# Side-chain replacements in a minibinder against an acyl-CoA dehydrogenase domain protein

The target was an acyl-CoA dehydrogenase C-terminal domain-containing protein from Micrococcaceae.

Target sequence: MATFLNMVAPAAALGAAENALEVFGDLMKVRKVKQTTQARQADSPLAQARFSQAYGQVATARLHWQEAVRVVSAAYDRRPVAFSDDERARYRLSLGLSGAASAEAVRLILTGSGGSVHRLTHPLQRIQRDVNVLLNHASLTMDPILEQAGRGLLDLGFSIPAEQF

Starting binder sequence: MTFDELIEKMKEVLKDFPGGEEIIEIVELLKDASLKYSLELIVEVFKEQEKPTPDPEKIQKVINYIEEFLEDNYAN

Modelled complex:
Amino acid sequence: MATFLNMVAPAAALGAAENALEVFGDLMKVRKVKQTTQARQADSPLAQARFSQAYGQVATARLHWQEAVRVVSAAYDRRPVAFSDDERARYRLSLGLSGAASAEAVRLILTGSGGSVHRLTHPLQRIQRDVNVLLNHASLTMDPILEQAGRGLLDLGFSIPAEQF
Amino acid sequence: MTFDELIEKMKEVLKDFPGGEEIIEIVELLKDASLKYSLELIVEVFKEQEKPTPDPEKIQKVINYIEEFLEDNYAN
């Protein structure tokens, strides 16, 4: 039961990050580096590097999402449906890491750290707010995920009932 | 289908589904900025739920509503 809820918020966070990357990429192709030049943002090596970093975080988030789906699917193919503690730890950690990478992708897009990058307007700021709210959802709160996943991976048993994780 | 119609249809199907209220809250959060991509990935979650013993007819209805909404609003 908690499995379904644990997956919906990470899916939404990844979708928001994918949207942010598309919006940022489109804007870079039409925005000028300076008002007095024809050069676009997309022609700037610094902007290209920032795009690659954000793209990489989205790709990382997608890989972690896909791993969580694979683990859940394997457990749901069993009759009766069953998770080992290792499987619960692994899929929960993967979902949390997917959410974290999604948030990092959005942060990279918006902050433009290390260069003269203008803050982007309304659509990307709203995407950042959406991701921040999702990260506070119980299914993406990393500290409890990290603690319980670590206990499971170290064969120490969960400190809460497995049904709650 | 409009977004409000999607939400009403999902609420009806999910009213007794464990976690249904939380799913609606997440979708409503995404209304303005992230809806297309997030709904596509949420459909992936719903498709994984079809394999287990949960009520597959309700899950399939929700999938159908979301896919209809995506086609109506984001086709092409």

Every structure and every effect on binding described here was computed, and none was measured.

## Glu28→Leu

Glu28, in the binder's second helix, had no regular partner on the target. Modelled in the complex, the Glu28→Leu mutant appeared to be a much weaker binder than its parent, the starting design, and was dropped.

Leu28 found no partner either, while binder Tyr37 stopped packing against target Glu22. The contacts did not explain so large an effect.

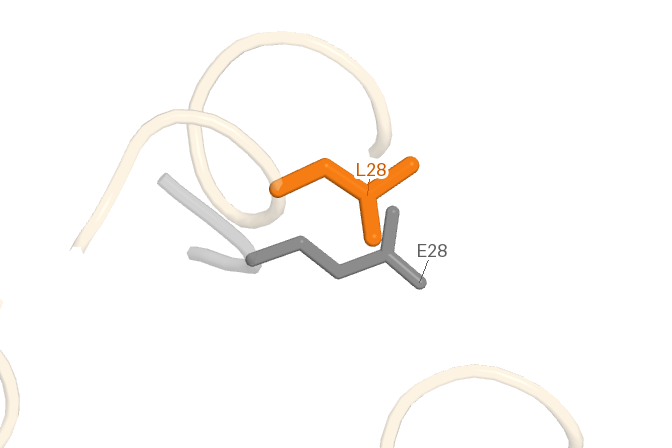
Glu28→Leu, with the old side chain in gray and the new one in orange; target residues, blue in other close-ups, are too distant to appear. Throughout, dashed lines are the polar contacts of just the one model drawn; the text goes by what most predictions agree on, which may be fewer bonds.

## Ser34→Arg/Glu44→Trp

In the binder's third helix, Ser34 rested on target Ala16 and Glu44 grazed target Trp65. Replacing them with arginine and tryptophan seemed to hurt predicted binding badly, so the parent stayed.

The binder adopted a different pose. Arg34 made a salt bridge to target Glu18 and a backbone hydrogen bond to Gly15, while Trp44 lay against target Phe4, Met7, Val69, Val72 and Ser73. The added bulk may not have fitted the original arrangement, and attractive local contacts did not make up for the move.

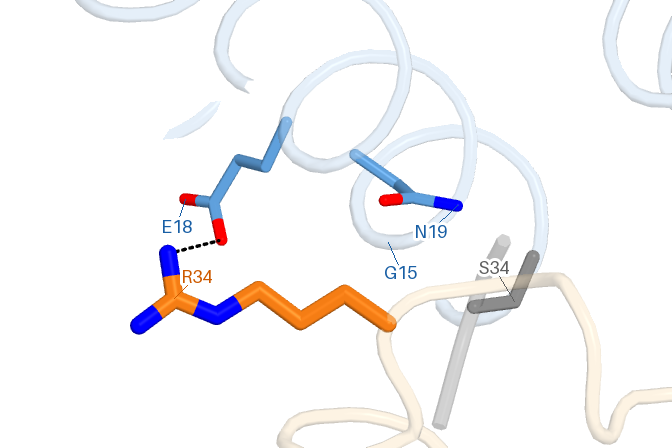
Ser34→Arg beside target Gly15, Glu18 and Asn19, with the old binder superposed on the new pose.

## Phe46→Pro

Binder Phe46, also in the third helix, packed against target Phe4. When proline was introduced there, predicted binding declined steeply, and the mutant was discarded.

The binder could no longer be placed reliably on the target. Proline removes the aromatic ring and lacks the amide hydrogen that a helix needs, so both packing and helix geometry may have suffered.

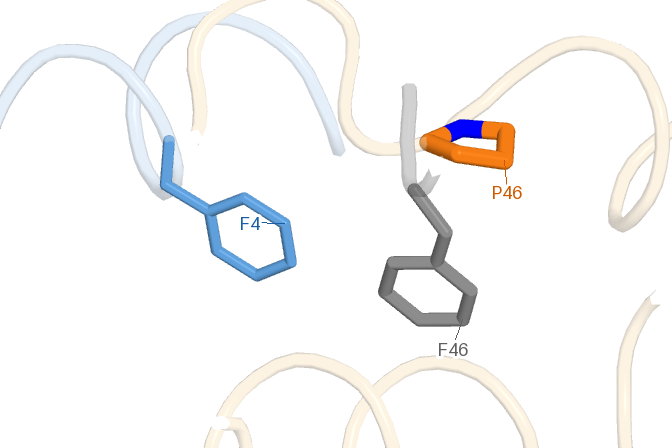
Phe46→Pro near target Phe4, with the mutant superposed on the parent's pose.

## Pro18→Met/Ile26→Ser

This mutant replaced binder Pro18, a loop residue touching target Met1, and Ile26, which reached from the second helix to target Val8, Ala9, Leu134 and His137. The modelled interface was plausibly far less stable, and neither replacement was kept.

Met18 only brushed target Met1, and Ser26 retained just Val8. A small polar serine is a poor match for that largely hydrophobic patch, which made it the likelier culprit, although it was not tested alone.

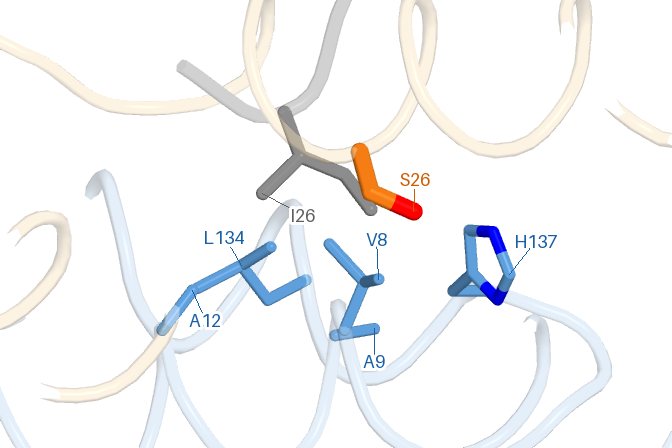
Ile26→Ser among target Val8, Ala9, Ala12, Leu134 and His137.

## Leu41→Ala/Glu44→Met

Binder Leu41 lay against target Ala11 and Leu14, a helical turn from Glu44 and its glancing contact with target Trp65. Changing them to alanine and methionine pointed to a possible loss of predicted affinity, and the parent was retained.

Ala41 kept target Ala11 but no longer reached Leu14, and Met44 settled on target Trp65. Elsewhere, binder Pro54 picked up target Met1, while binder Val45 left target Phe4. The new packing apparently did not repay what was lost.

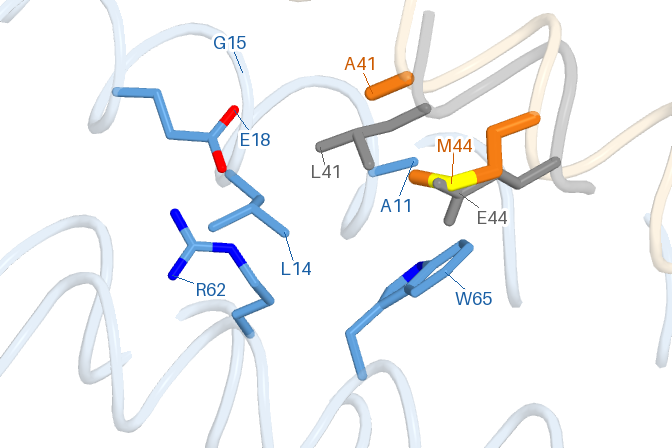
Leu41→Ala/Glu44→Met with target Ala11, Leu14, Arg62 and Trp65.

## Leu41→Gly/Gln49→Phe

Here binder Leu41 gave up the side chain that met target Ala11 and Leu14, and Gln49, which touched target Phe4, became phenylalanine. With both swapped in, the mutant was predicted to bind much like the parent, which it did not displace.

Gly41 hardly reached target Ala11, but Phe49 spread across target Phe4, Met7, Val72 and Tyr76, and binder Ile42 gained target Ala12. A gain from the ring may have cancelled a loss at position 41, so neither replacement was necessarily neutral by itself.

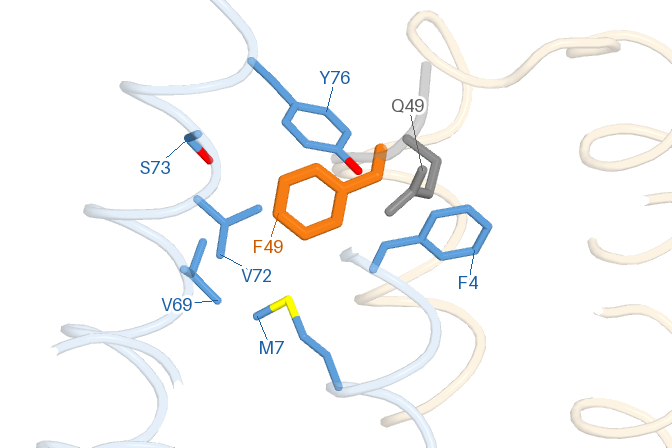
Gln49→Phe with target Phe4, Met7, Val72 and Tyr76.

## Glu44→Ile/Glu48→Arg

Binder Glu44 skimmed target Trp65, while Glu48 packed against target Val69 and hydrogen-bonded to Ser73. In the modelled complex, the Glu44→Ile/Glu48→Arg mutant seemed no different as a binder, and the parent stood.

Ile44 leaned on target Trp65, and Arg48 kept Val69 but lost the hydrogen bond. Binder Pro54 also gained target Met1. Extra nonpolar contact may have roughly balanced the missing polar one.

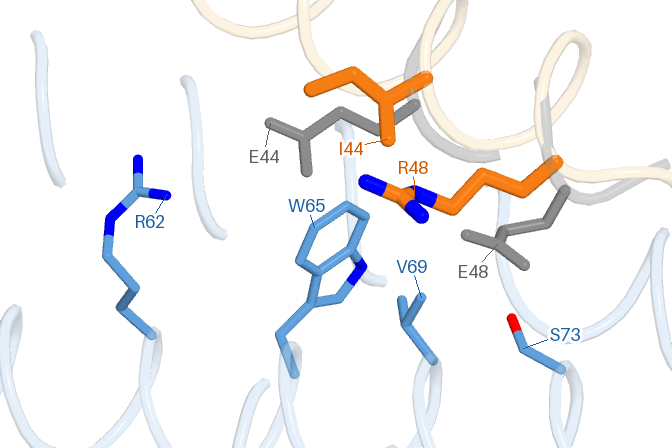
Glu44→Ile/Glu48→Arg with target Arg62, Trp65, Val69 and Ser73.

## Ser38→Arg/Leu41→Glu

Binder Ser38 sat against target Ala12 and hydrogen-bonded to its backbone, beside the contact of Leu41 with target Ala11 and Leu14. The change to arginine and glutamate seemed to damage predicted binding severely and was rejected.

No dependable pose emerged. This stretch of target helix is rich in alanine, and it probably offered neither room for a long arginine nor compensation for burying charge. The two effects could not be separated.

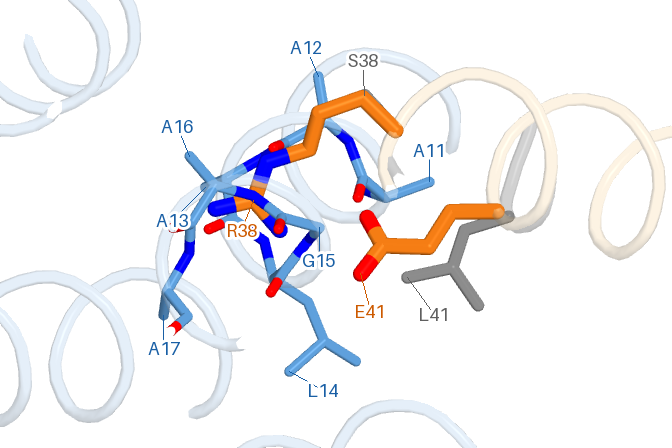
Ser38→Arg/Leu41→Glu, superposed on the parent's pose, along target Ala11 to Ala17.

## Leu41→Val/Glu50→Lys

Binder Leu41, the partner of target Ala11 and Leu14, was shortened to valine, and Glu50, which made no consistent target contact, became lysine. When these entered the parent, predicted binding improved, and the mutant became the new parent.

Val41 packed against target Ala11 and Trp65, while Lys50 remained unengaged. Binder Gln49 gained target Met7 and Val72 and a hydrogen bond to Ser73, though binder Val45 lost target Phe4. A compact hydrophobic residue may have let the helix seat better, but the charge reversal at position 50 could also have contributed.

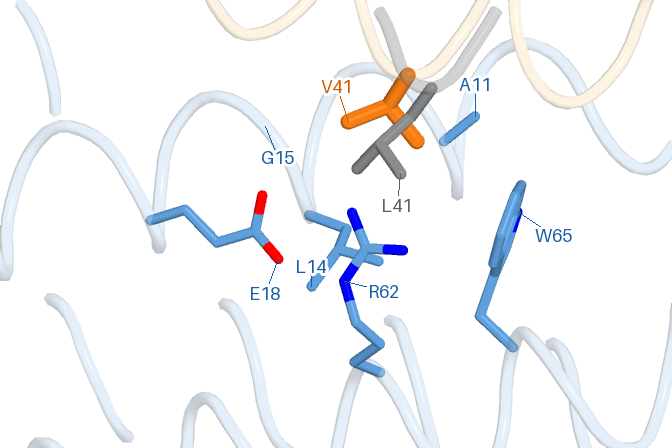
Leu41→Val with target Ala11, Leu14 and Trp65.

## Glu44→Phe

In the new parent, binder Glu44 formed a salt bridge with target Arg62 and packed against Trp65. After its replacement by phenylalanine, the computed interface looked much less stable, so the glutamate stayed.

Phe44 still met target Trp65, but the salt bridge was gone and binder Glu48 came away from target Val69. The ion pair probably mattered, and the ring may also have been too bulky. Isoleucine had been tolerated here alongside Glu48→Arg, but in a parent without that bridge.

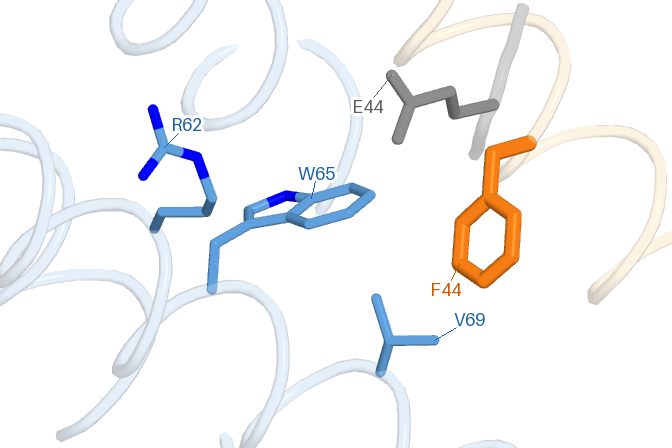
Glu44→Phe with target Arg62, Trp65 and Val69.

## Ile23→Ala/Glu28→Leu

In the binder's second helix, Ile23 now touched target Leu5, and Glu28 still had no lasting contact. With alanine and leucine swapped in, the mutant ended up a stronger predicted binder, and both replacements were carried forward.

Ala23 lay against target Val8, and Leu28 stayed out of contact. Binder Ile26, Leu29 and Ile42 gained target Leu134, His137 and Ala12, respectively, while binder Gln49 lost target Met7 and Val72. The smaller residue at 23 may have let the helix settle closer. Glu28→Leu alone had fared badly, which suggested that Ala23 was the helpful one, but that test used a different parent.

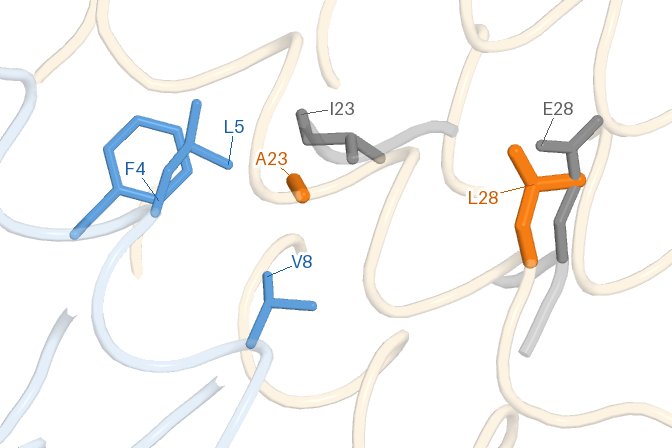
Ile23→Ala/Glu28→Leu with target Phe4, Leu5 and Val8.

## Ala33→Pro

Binder Ala33, in the loop before the third helix, touched target Arg126 and made a backbone hydrogen bond to Asn19. The modelled Ala33→Pro mutant seemed a stronger binder and took over as parent.

Pro33 preserved both interactions and added target Ile127. Binder Glu22 gained target Leu5, binder Ala23 moved from target Val8 to Phe4, and binder Glu44 hydrogen-bonded to target Trp65. Against that, binder Glu25 lost a hydrogen bond to target His137, and Ile26 lost target Leu134. The proline ring probably stiffened the loop while supplying more nonpolar surface.

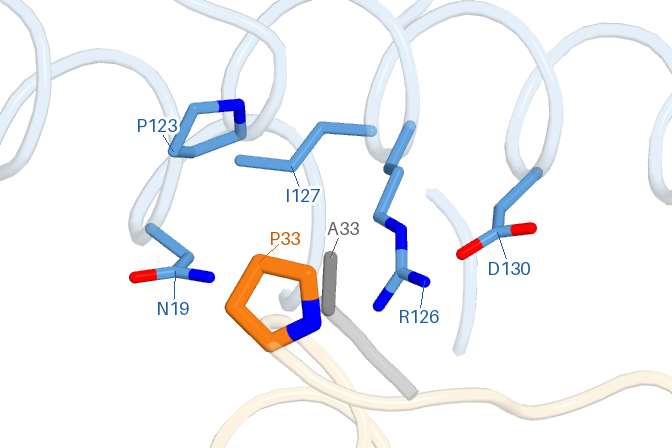
Ala33→Pro with target Asn19, Arg126 and Ile127.

## Tyr37→Lys/Pro52→Ser

Binder Tyr37 lay across target Gly15, Asn19 and Glu22, hydrogen-bonding to the last, and binder Pro52 rested on target Tyr76. The change to lysine and serine seemed to hurt predicted binding and was not adopted.

Lys37 touched target Gly15, Glu18 and Asn19 and formed a salt bridge with Glu22, while Ser52 stayed on target Tyr76. Binder Glu48 lost its packing against that tyrosine, and Gln49 its hydrogen bond to it. Either the missing aromatic ring or the looser hold on Tyr76 could have been responsible.

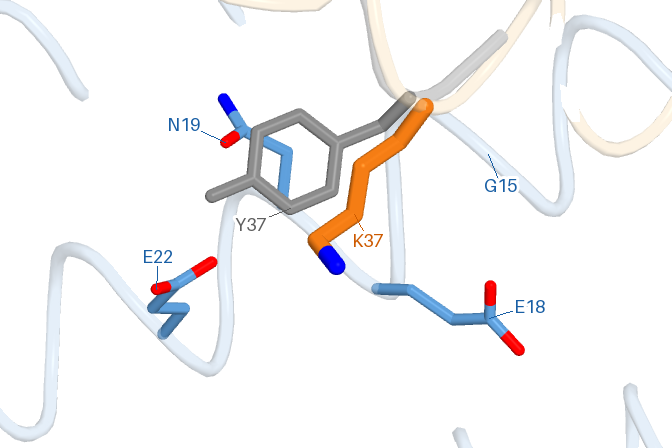
Tyr37→Lys in the double mutant, with target Gly15, Glu18, Asn19 and Glu22.

## Tyr37→Lys

This mutant changed only binder Tyr37, the ring covering target Gly15, Asn19 and Glu22. The prediction flagged a possible large loss of affinity, and the tyrosine was kept.

Lys37 again paired with target Glu22, but binder Pro33 lost target Arg126 and Ile127, and binder Ser34 lost target Ala16. The ring probably helped seat this region in a way that a flexible lysine could not, even with a salt bridge. The contacts did not make clear why the penalty was milder alongside Pro52→Ser.

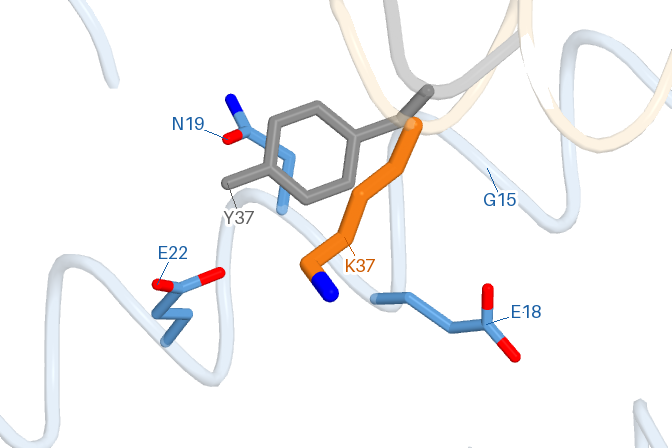
Tyr37→Lys alone, with target Gly15, Glu18, Asn19 and Glu22.

## Phe46→His

Binder Phe46 still packed against target Phe4. When histidine took its place in the parent, predicted binding fell sharply, and the mutant was set aside.

As with proline, the binder's position on the target became uncertain. Histidine fits a helix far more readily than proline, so the two results together suggested a need for the hydrophobic phenyl ring itself.

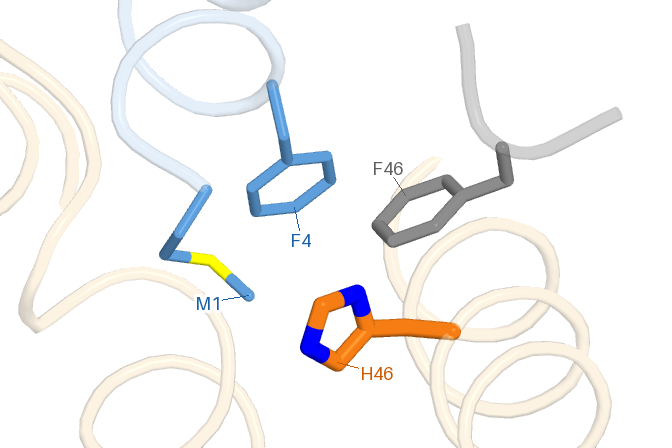
Phe46→His near target Met1 and Phe4, with the mutant superposed on the parent's pose.

## Phe17→Tyr/Leu29→Lys

Binder Phe17 reached from a loop to target Phe4, and Leu29 lay on target Val133. Swapping in tyrosine and lysine left a weaker predicted binder, so the parent remained.

Tyr17 had no persistent target contact, whereas Lys29 still touched target Val133. Binder Gln49 also lost its hydrogen bond to target Tyr76. Both replacements brought polar groups to hydrophobic contacts, and either may have carried the cost.

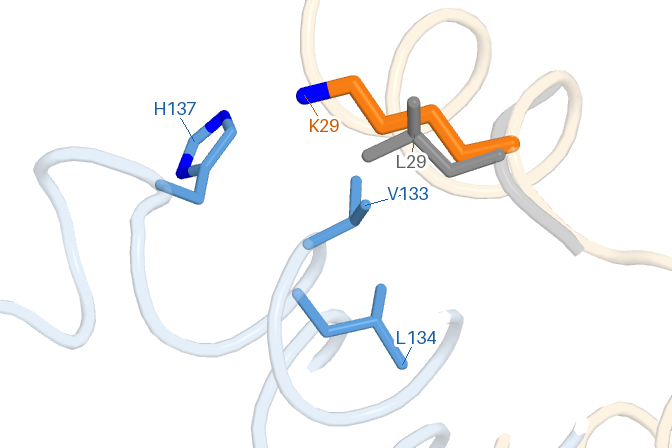
Leu29→Lys with target Val133, Leu134 and His137.

## Ile23→Ala/Glu28→Leu/Ala33→Pro/Leu41→Val/Glu50→Lys

The best design carried these five replacements. Its interface was modelled with confidence, and it was predicted to bind far better than the starting design.

Final binder sequence: MTFDELIEKMKEVLKDFPGGEEAIEIVLLLKDPSLKYSLEVIVEVFKEQKKPTPDPEKIQKVINYIEEFLEDNYAN

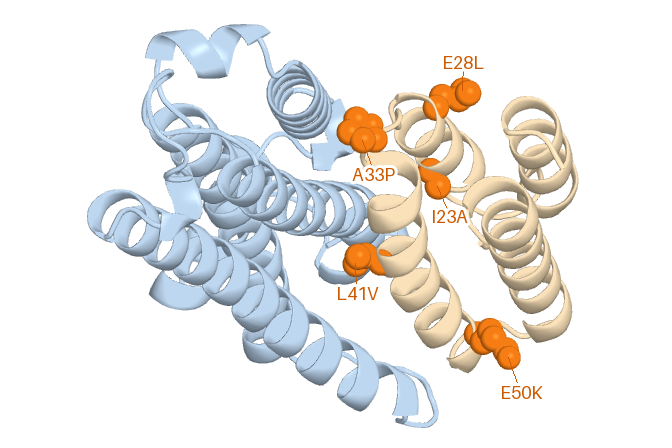
The final complex, with the target in pale blue, the binder in pale orange and the side chains that differ from the start as orange spheres.

## What the predictions favored

The predictions favored hydrophobic cover for the target's N-terminal helix. Binder Phe17, Ala23, Val45, Phe46 and Gln49 surrounded target Phe4, with the clearest evidence for phenylalanine at 46. Binder Ile26 and Ile42 covered target Val8, and Leu29 and Leu30 extended the nonpolar surface to target Val133 and Leu134. Where the helices approached closely, compact binder residues did well: serine at 34 and 38, alanine at 23 and valine at 41, although these positions were only changed in pairs. Proline was favored in the loop at 33.

Around this core, the preferred binder kept Tyr37 against target Asn19 and Glu22, and Glu44 paired with target Arg62 and Trp65. Binder Glu48, Gln49, Lys51 and Pro52 gathered around target Tyr76, with Lys51 forming a salt bridge to target Asp77.

The predictions argued against proline or histidine at binder position 46, lysine at 37 and phenylalanine at 44, and against leucine at 28 as a lone change to the starting design. Less directly, the double mutants disfavored arginine at 34 or 38, glutamate at 41, and more polar residues at 17, 26 or 29.